# A nanobody against a bacterial cytotoxin

The nanobody covers a surface of a bacterial cytotoxin where an N-terminal strand meets helices, presenting hydrophobic side chains bordered by charged ones. All structures and changes in binding described here come from computation, not from experiment.

Target sequence: MEFIFTDRFKKSYKKLSKDEQKALHKKLSLMSRNTHHPSLRTKKVQGTNDIFECSVSMSIRMTWKYDRESIVLRVVGKHDEVLKNP

Starting nanobody: QVQLAETGGGLVQPGGARTLSCAASESFLILQTRGWYRQAPGKPRELVAEIRISGSTNYGDSLKGRFTISRDNAANTVNLQMNNLAPEDTALYYCNARGRTSRGREEYWGQGTQVTVSS

This is the structural model for those sequences.
Amino acid sequence: MEFIFTDRFKKSYKKLSKDEQKALHKKLSLMSRNTHHPSLRTKKVQGTNDIFECSVSMSIRMTWKYDRESIVLRVVGKHDEVLKNP
Amino acid sequence: QVQLAETGGGLVQPGGARTLSCAASESFLILQTRGWYRQAPGKPRELVAEIRISGSTNYGDSLKGRFTISRDNAANTVNLQMNNLAPEDTALYYCNARGRTSRGREEYWGQGTQVTVSS
Repeated sequence: MEFIFTDRFKKSYKKLSKDEQKALHKKLSLMSRNTHHPSLRTKKVQGTNDIFECSVSMSIRMTWKYDRESIVLRVVGKHDEVLKNP
Repeated sequence: QVQLAETGGGLVQPGGARTLSCAASESFLILQTRGWYRQAPGKPRELVAEIRISGSTNYGDSLKGRFTISRDNAANTVNLQMNNLAPEDTALYYCNARGRTSRGREEYWGQGTQVTVSS
């Protein structure tokens, strides 16, 4: 599957530490092959029709939605901040 | 503004090796599909190698397994290892980054670095 990078995702990516970015790169590699890879812990965001979340690290989450055969990356950051506005 | 910068070009003898490196001004570009292209005088630009976020690679047909693309996330660079160079490899080598955004496709090119293989 192919990624679509939103401006919001790009901005949130830049705020991550180098270690958090490294963790994200690993998760994106896995996600490109299988969005349901066990280490992602993928689940649908409650209260939304079509937004999904996964674990990047212990405290970092990211959200996306599907657009046909593409993955629209929405935001990455701290759990509480991400889920306030997924 | 987004900038890509190639380094590592120059004069090399036949049979020699060289590593090209591509640095990006924006850290998110390491997430995109990254590639190397080349253009010899009077010829069209051709794909040398590309690498996706998944780690999968694609190489131009004429390279015969002599070239290897790799991504160095710590250095934020994309590198091209070129081995067993021959005069036909003489070209201007460009790095490239491409991806999809909410506004459509985006593509960035470096200025190019010359590799000259002298007989």

Numbering is sequential along each chain, not by an antibody scheme. Initially, the binder's CDR1 rests against target F5, K10 and Y13, CDR2 covers target F3 and L28, and CDR3 follows the strand. Each mutant is built on and compared with the template, the best design so far. Edits always refer to the binder.

## CDR2 and the neighbouring loops

With I30G+I53L+R100S, predicted affinity falls sharply. Binder S100 keeps the backbone hydrogen bond to target F5 but gives up arginine's salt bridge to target E2. The nanobody also repositions, pulling its L31 off target F5, perhaps because glycine loosens CDR1.

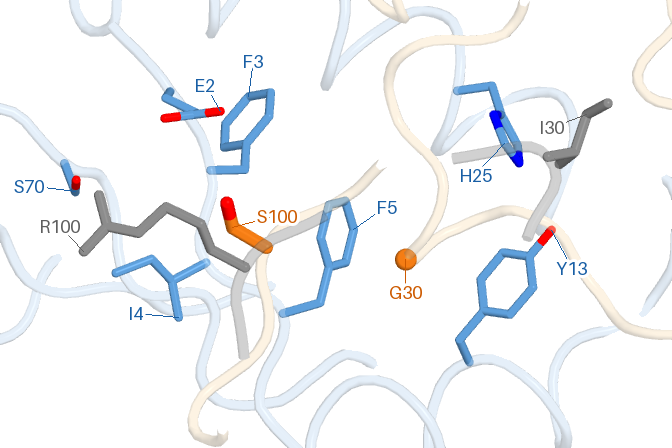
R100S and I30G near target E2, F5 and Y13, with old side chains gray, new ones orange and target residues blue. These views use one predicted model apiece and draw its polar contacts as dashes; some don't hold up in repeat predictions, and the text doesn't count them.

Predicted affinity is lower for S27N+I53Y+R100K. Binder N27 gains hydrogen bonds to target Y13 and Q21, but K100 does not reproduce the salt bridge to target E2, and Y53 leaves target L28. The losses apparently outweigh the gains.

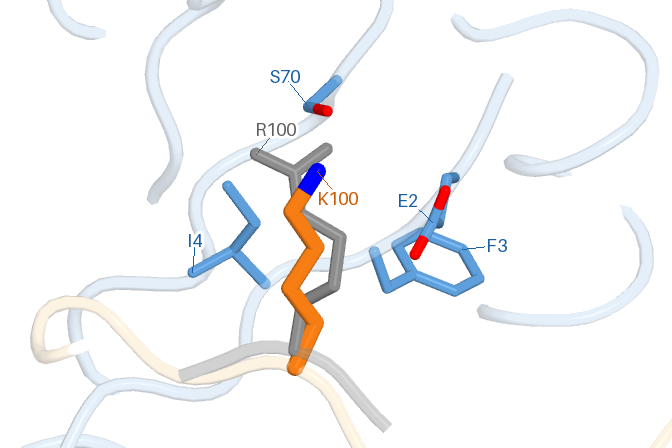
R100K beside target E2, F3 and I4.

I53L+S54M leaves predicted affinity essentially unchanged. Leucine still covers target F3 and L28, while methionine trades backbone hydrogen bonds for packing against target L28, S29 and S32, seemingly an even exchange. The starting design remains the template.

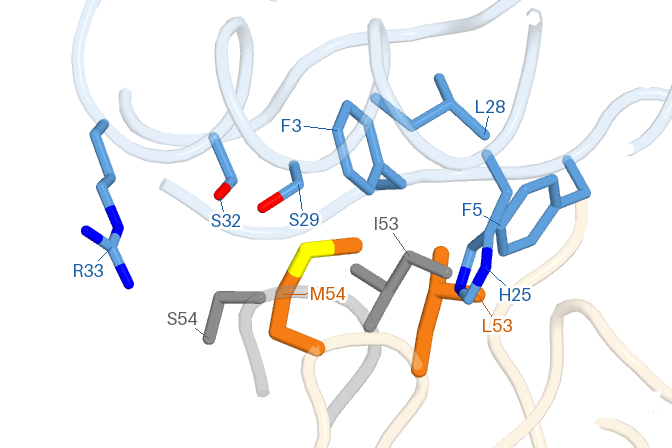
I53L and S54M near target F3, L28, S29 and S32.

## CDR3 along the strand

Predicted affinity rises with I30L+S102T+R103H, which becomes the template. Where serine only grazed the strand, binder T102 forms a backbone hydrogen bond with target F5 and leans on T6. Binder H103 replaces a salt bridge to target D7 with a hydrogen bond, removing a positive charge near target K10. Either could help, while L30 has no lasting target contact.

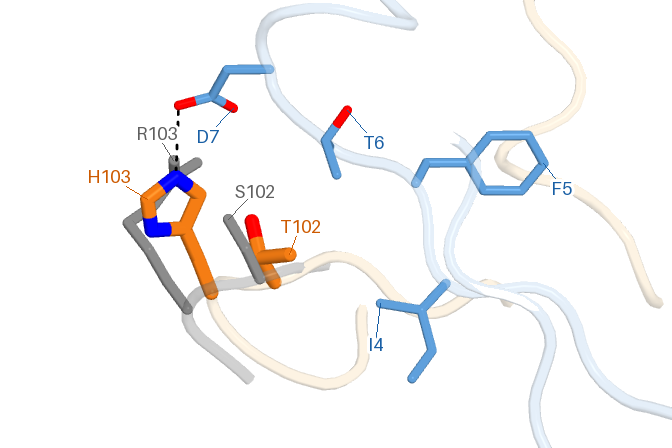
S102T and R103H beside target F5, T6 and D7.

I53P+R100S gives a much lower predicted affinity. Proline retains target F3 but loses H25 and L28, and serine loses arginine's contacts with target E2 and I4. The salt bridge from binder R105 to target E2 also disappears, thinning both regions together.

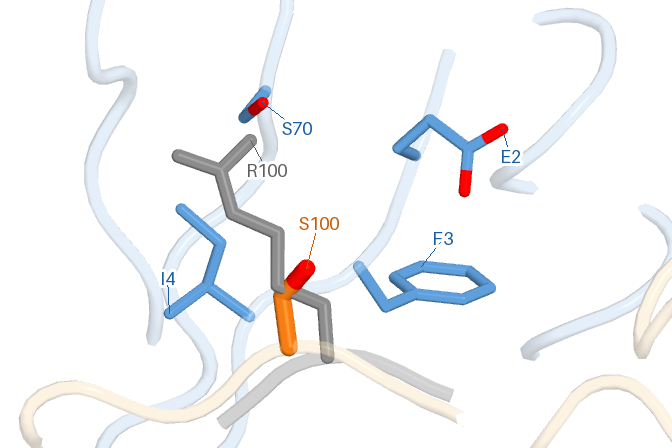
R100S beside target E2, F3 and I4.

For Q32F+R100S, predicted affinity is higher, and both edits enter the template. Binder F32 lies against target F5, which glutamine hardly reached, S100 now hydrogen bonds to target E2, and binder L31 gains target F9. Since R100S also occurs in two poor mutants, the added aromatic packing is the likelier cause, though it is not isolated.

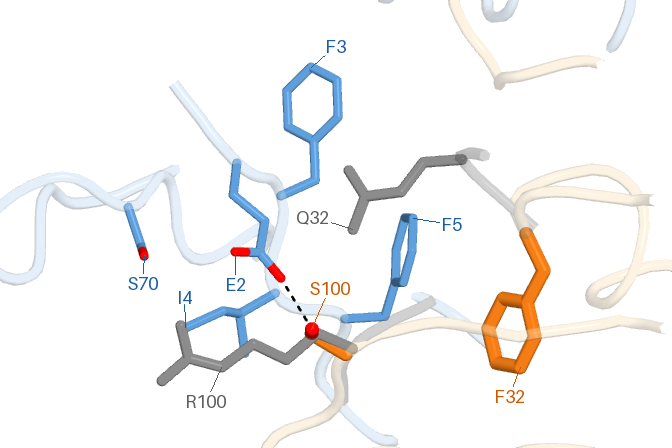
R100S and Q32F near target E2, I4 and F5.

## The aromatic patch and its borders

L31Q+I53H lowers predicted affinity steeply. Binder Q31 hydrogen bonds to target H25 but abandons leucine's contacts with F9 and Y13, and H53 only skims the patch that isoleucine covered. Polar side chains probably suit this hydrophobic surface poorly.

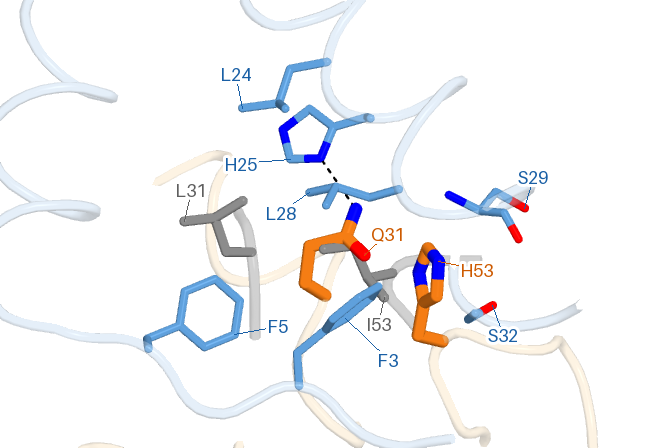
L31Q and I53H near target F3, F5, H25 and L28.

Predicted affinity also falls far with T101D+T102I. Binder D101 loses threonine's contact with target K10, despite its complementary charge. Binder I102 loses the backbone bond to target F5, and H103 releases target D7, suggesting that CDR3 no longer sits properly along the strand.

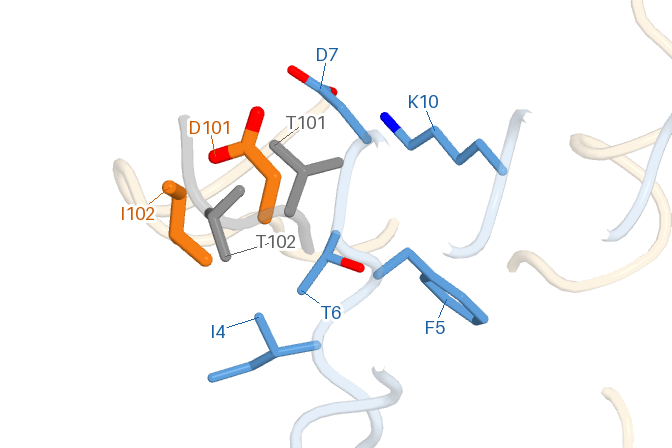
T101D and T102I near target F5, T6, D7 and K10.

S27K+E106W makes little difference to predicted affinity. Binder K27 gains a backbone hydrogen bond to target Y13 but approaches the like-charged K18. Tryptophan forfeits the salt bridge to target K10, which binder E26 takes over at the expense of target K14, possibly compensating.

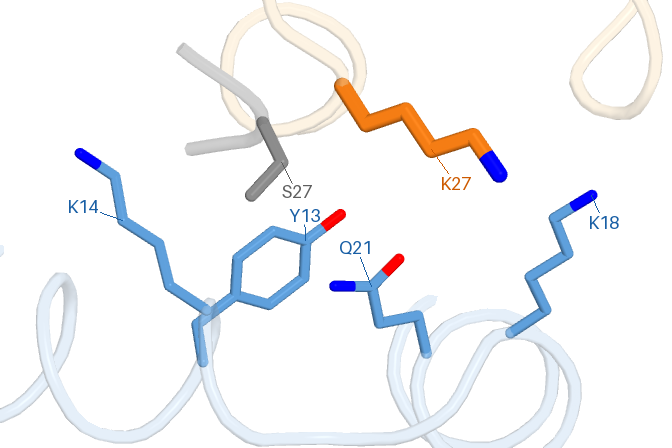
S27K near target Y13, K14 and K18.

With F32E+I53F, predicted affinity is far lower. Glutamate exchanges packing against target F5 for a hydrogen bond to the F3 backbone. Although binder F53 makes broad contact, the nanobody settles differently and its L31 leaves target F5 and F9. A charge beside this aromatic cluster is a plausible cause.

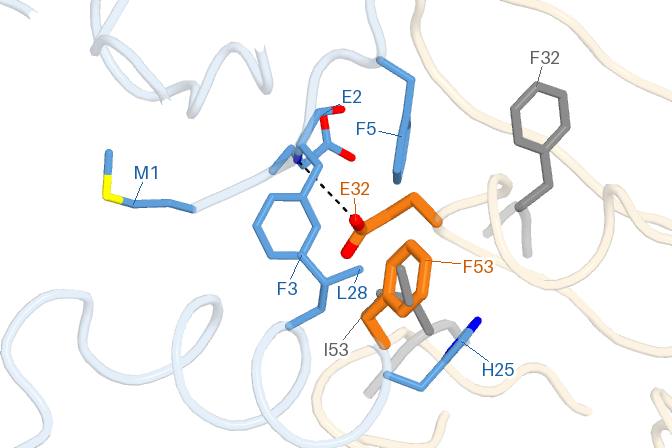
F32E and I53F near target F3, F5, H25 and L28.

S27Y+L31Y brings a large fall in predicted affinity. Binder Y27 reaches target F5, Y13 and H25, while Y31 moves from target F9 and Y13 towards F3, H25 and L28. The binder reorients and its F32 and I53 lose hydrophobic contacts, as though the rings crowd them out.

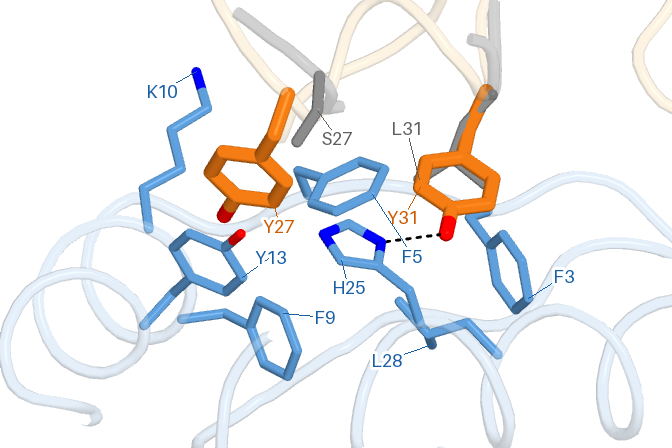
S27Y and L31Y near target F5, Y13 and H25, with the old binder laid onto the new pose.

## The outer reaches of CDR2 and CDR3

Predicted affinity holds steady with I53F+S54Y. Binder F53 keeps target F3 and L28, and Y54 still touches target S29, though without serine's backbone hydrogen bond. Phenylalanine is thus tolerable at 53, which casts further suspicion on F32E in the earlier pair.

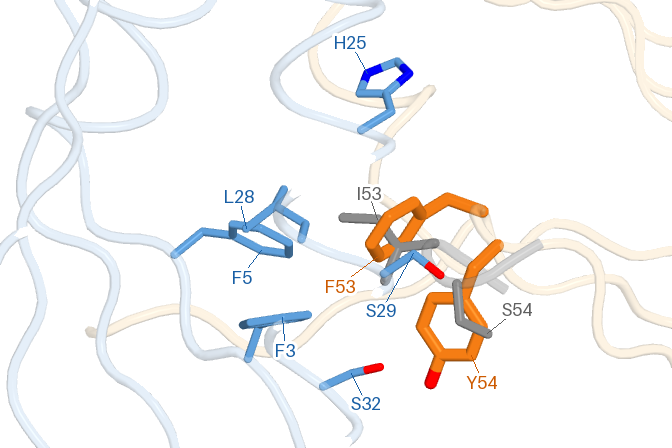
I53F and S54Y near target F3, L28 and S29.

S100I+H103K+E106D likewise leaves predicted affinity about level. Binder I100 swaps the hydrogen bond to target E2 for packing against E2 and I4, keeping its backbone bond to F5. Binder K103 forms a salt bridge with target D7, while the shorter D106 loses the one with K10.

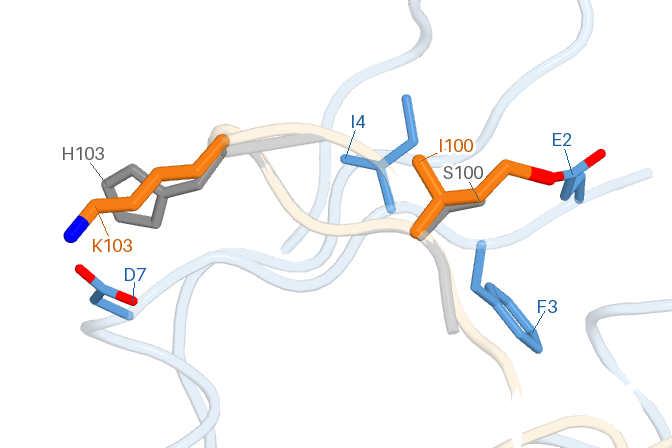
S100I and H103K beside target E2, I4 and D7.

For S54R+H103G, predicted affinity scarcely moves. Arginine preserves serine's contacts with target S29, whereas glycine gives up target D7 entirely, so that contact appears dispensable. The template still carries the Q32F+R100S design unchanged.

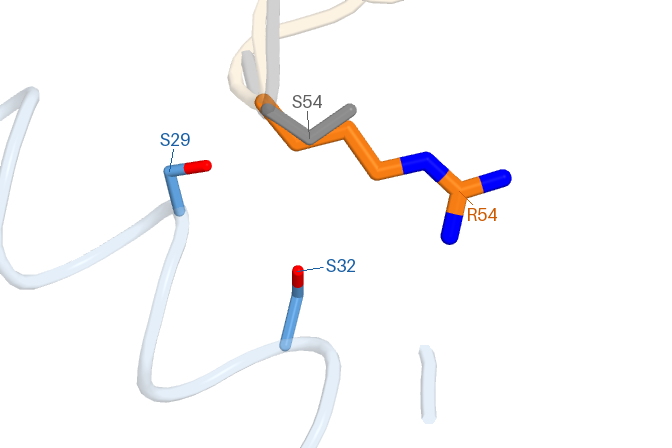
S54R beside target S29 and S32.

R34M+I53P raises predicted affinity and becomes the template. Binder P53 exchanges target L28 for F5, retains F3 and makes a backbone hydrogen bond to H25, which framework R71 now also engages. Position 34 has no persistent target contact before or after, so any effect there is presumably indirect. Proline's earlier poor showing, without F32 or M34, suggests that its value depends on its neighbours.

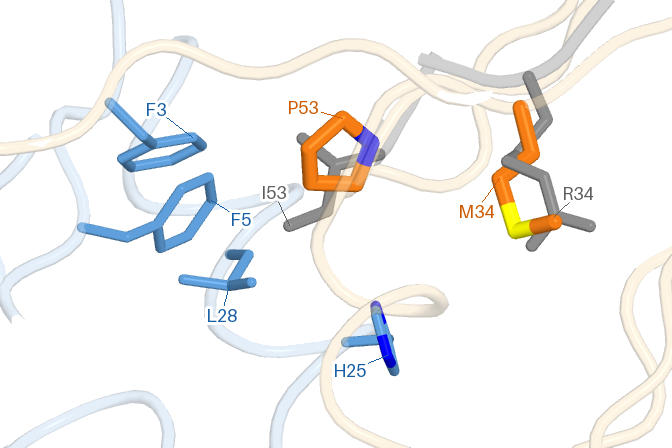
I53P and R34M with target F3, F5, H25 and L28.

## CDR1 against the helices

Predicted affinity drops heavily with L30S+L31I. Isoleucine keeps leucine's partners, target F5, F9 and Y13, and serine moves closer to Y13. However, binder P53 loses target F3 and binder R71 loses H25. The local contacts do not explain so large a fall.

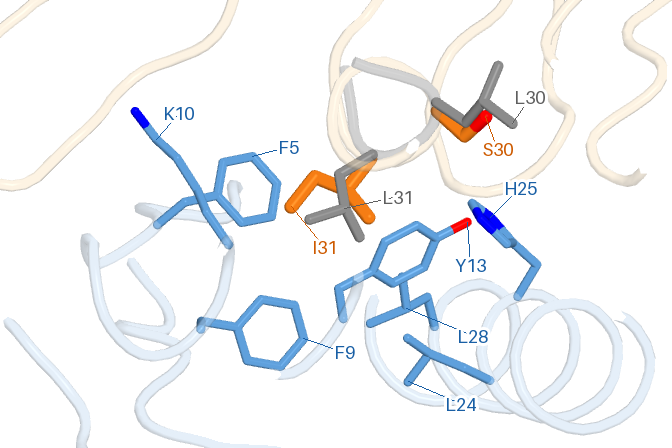
L30S and L31I near target F5, F9 and Y13.

F28R+S54P gives a far lower predicted affinity, with no reliable placement of the binder. In the template, F28 rests against target K10 and K14, and S54 against target S29. Arginine might be repelled by those lysines and proline might distort CDR2, but both ideas are conjecture.

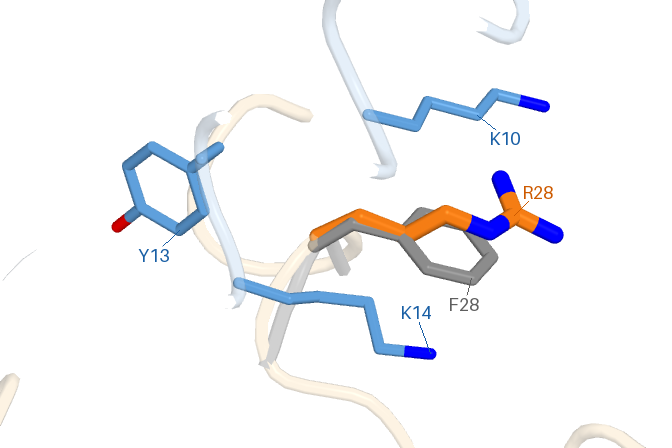
F28R near target K10, Y13 and K14, with the mutant laid onto the earlier design's pose.

With S27F+T101L, predicted affinity again falls greatly, and the binding geometry is uncertain. The template's S27 only brushes the target around Y13, and its T101 contacts target K10. The larger replacements may not fit, but no dependable contacts show this.

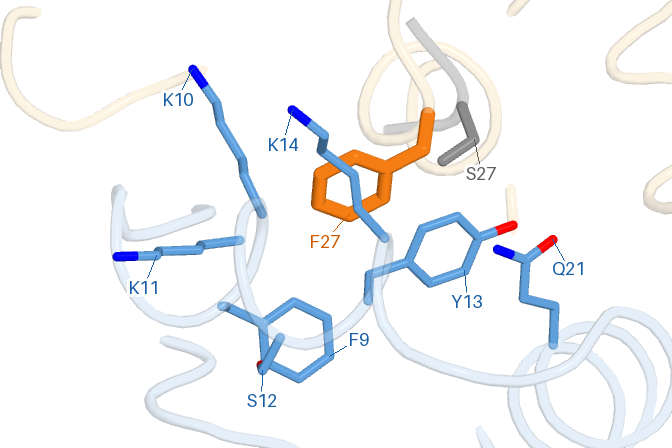
S27F near target Y13, K14 and Q21, with the mutant laid onto the earlier design's pose.

L30I+L31F+P53I ends with much lower predicted affinity. Binder I30 remains marginal, while F31 spreads onto target L24, H25 and L28 but loses F9. Binder I53 regains target L28, yet the hydrogen bonds from positions 53 and 71 to target H25 vanish. Broader contact seems not to mean a better fit.

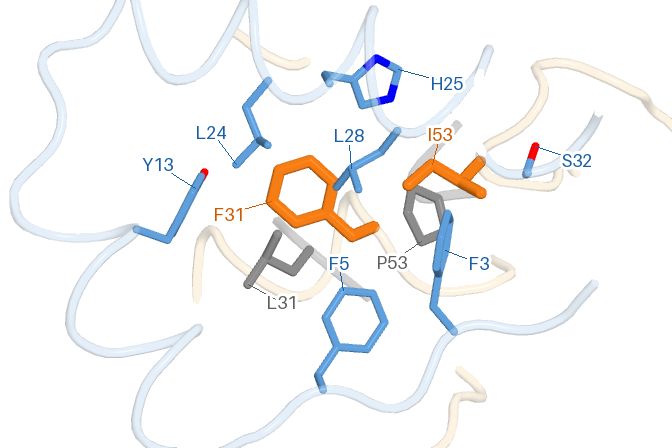
L31F and P53I near target F3, F5, H25 and L28.

## What the target wants from a binder

The best design is the template established by R34M+I53P. It carries I30L+Q32F+R34M+I53P+R100S+S102T+R103H, has a confidently modelled interface, and has a far higher predicted affinity than the start.

Final nanobody: QVQLAETGGGLVQPGGARTLSCAASESFLLLFTMGWYRQAPGKPRELVAEIRPSGSTNYGDSLKGRFTISRDNAANTVNLQMNNLAPEDTALYYCNARGSTTHGREEYWGQGTQVTVSS

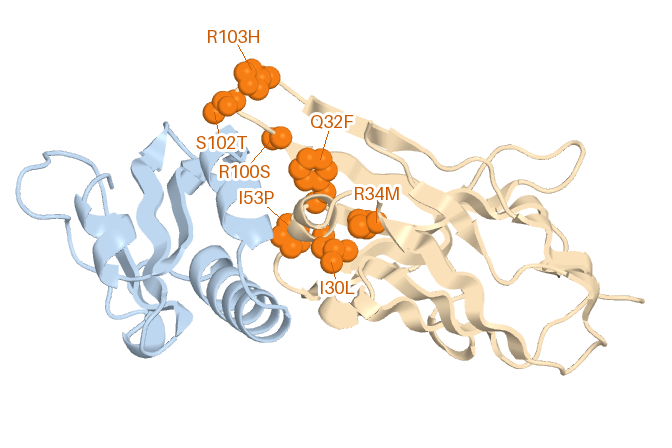
The whole final complex, with the target pale blue, the binder pale orange and side chains that differ from the start as orange spheres.

The predictions favor hydrophobic cover for target F3, F5, F9 and Y13, supplied by leucine at binder position 31, phenylalanine at 32 and a nonpolar residue at 53, with proline favored in the company of F32 and M34. They also favor backbone hydrogen bonds from binder positions 100 and 102 to target F5, with threonines at 101 and 102. Around this core, binder F28 lies against target K10 and K14, E26 and E106 offer those lysines negative charge, and framework R71 engages target H25.

Binder positions 54, 103 and 106 appear permissive, and 100 accepts serine or isoleucine alongside F32. The predictions argue against polar or bulky replacements for L31, where even isoleucine features in a poor mutant, and against glutamate at 32, aromatic rings at 27, glycine or serine at 30, and arginine at 28. Because every mutant combines edits, these preferences remain inferences about individual positions.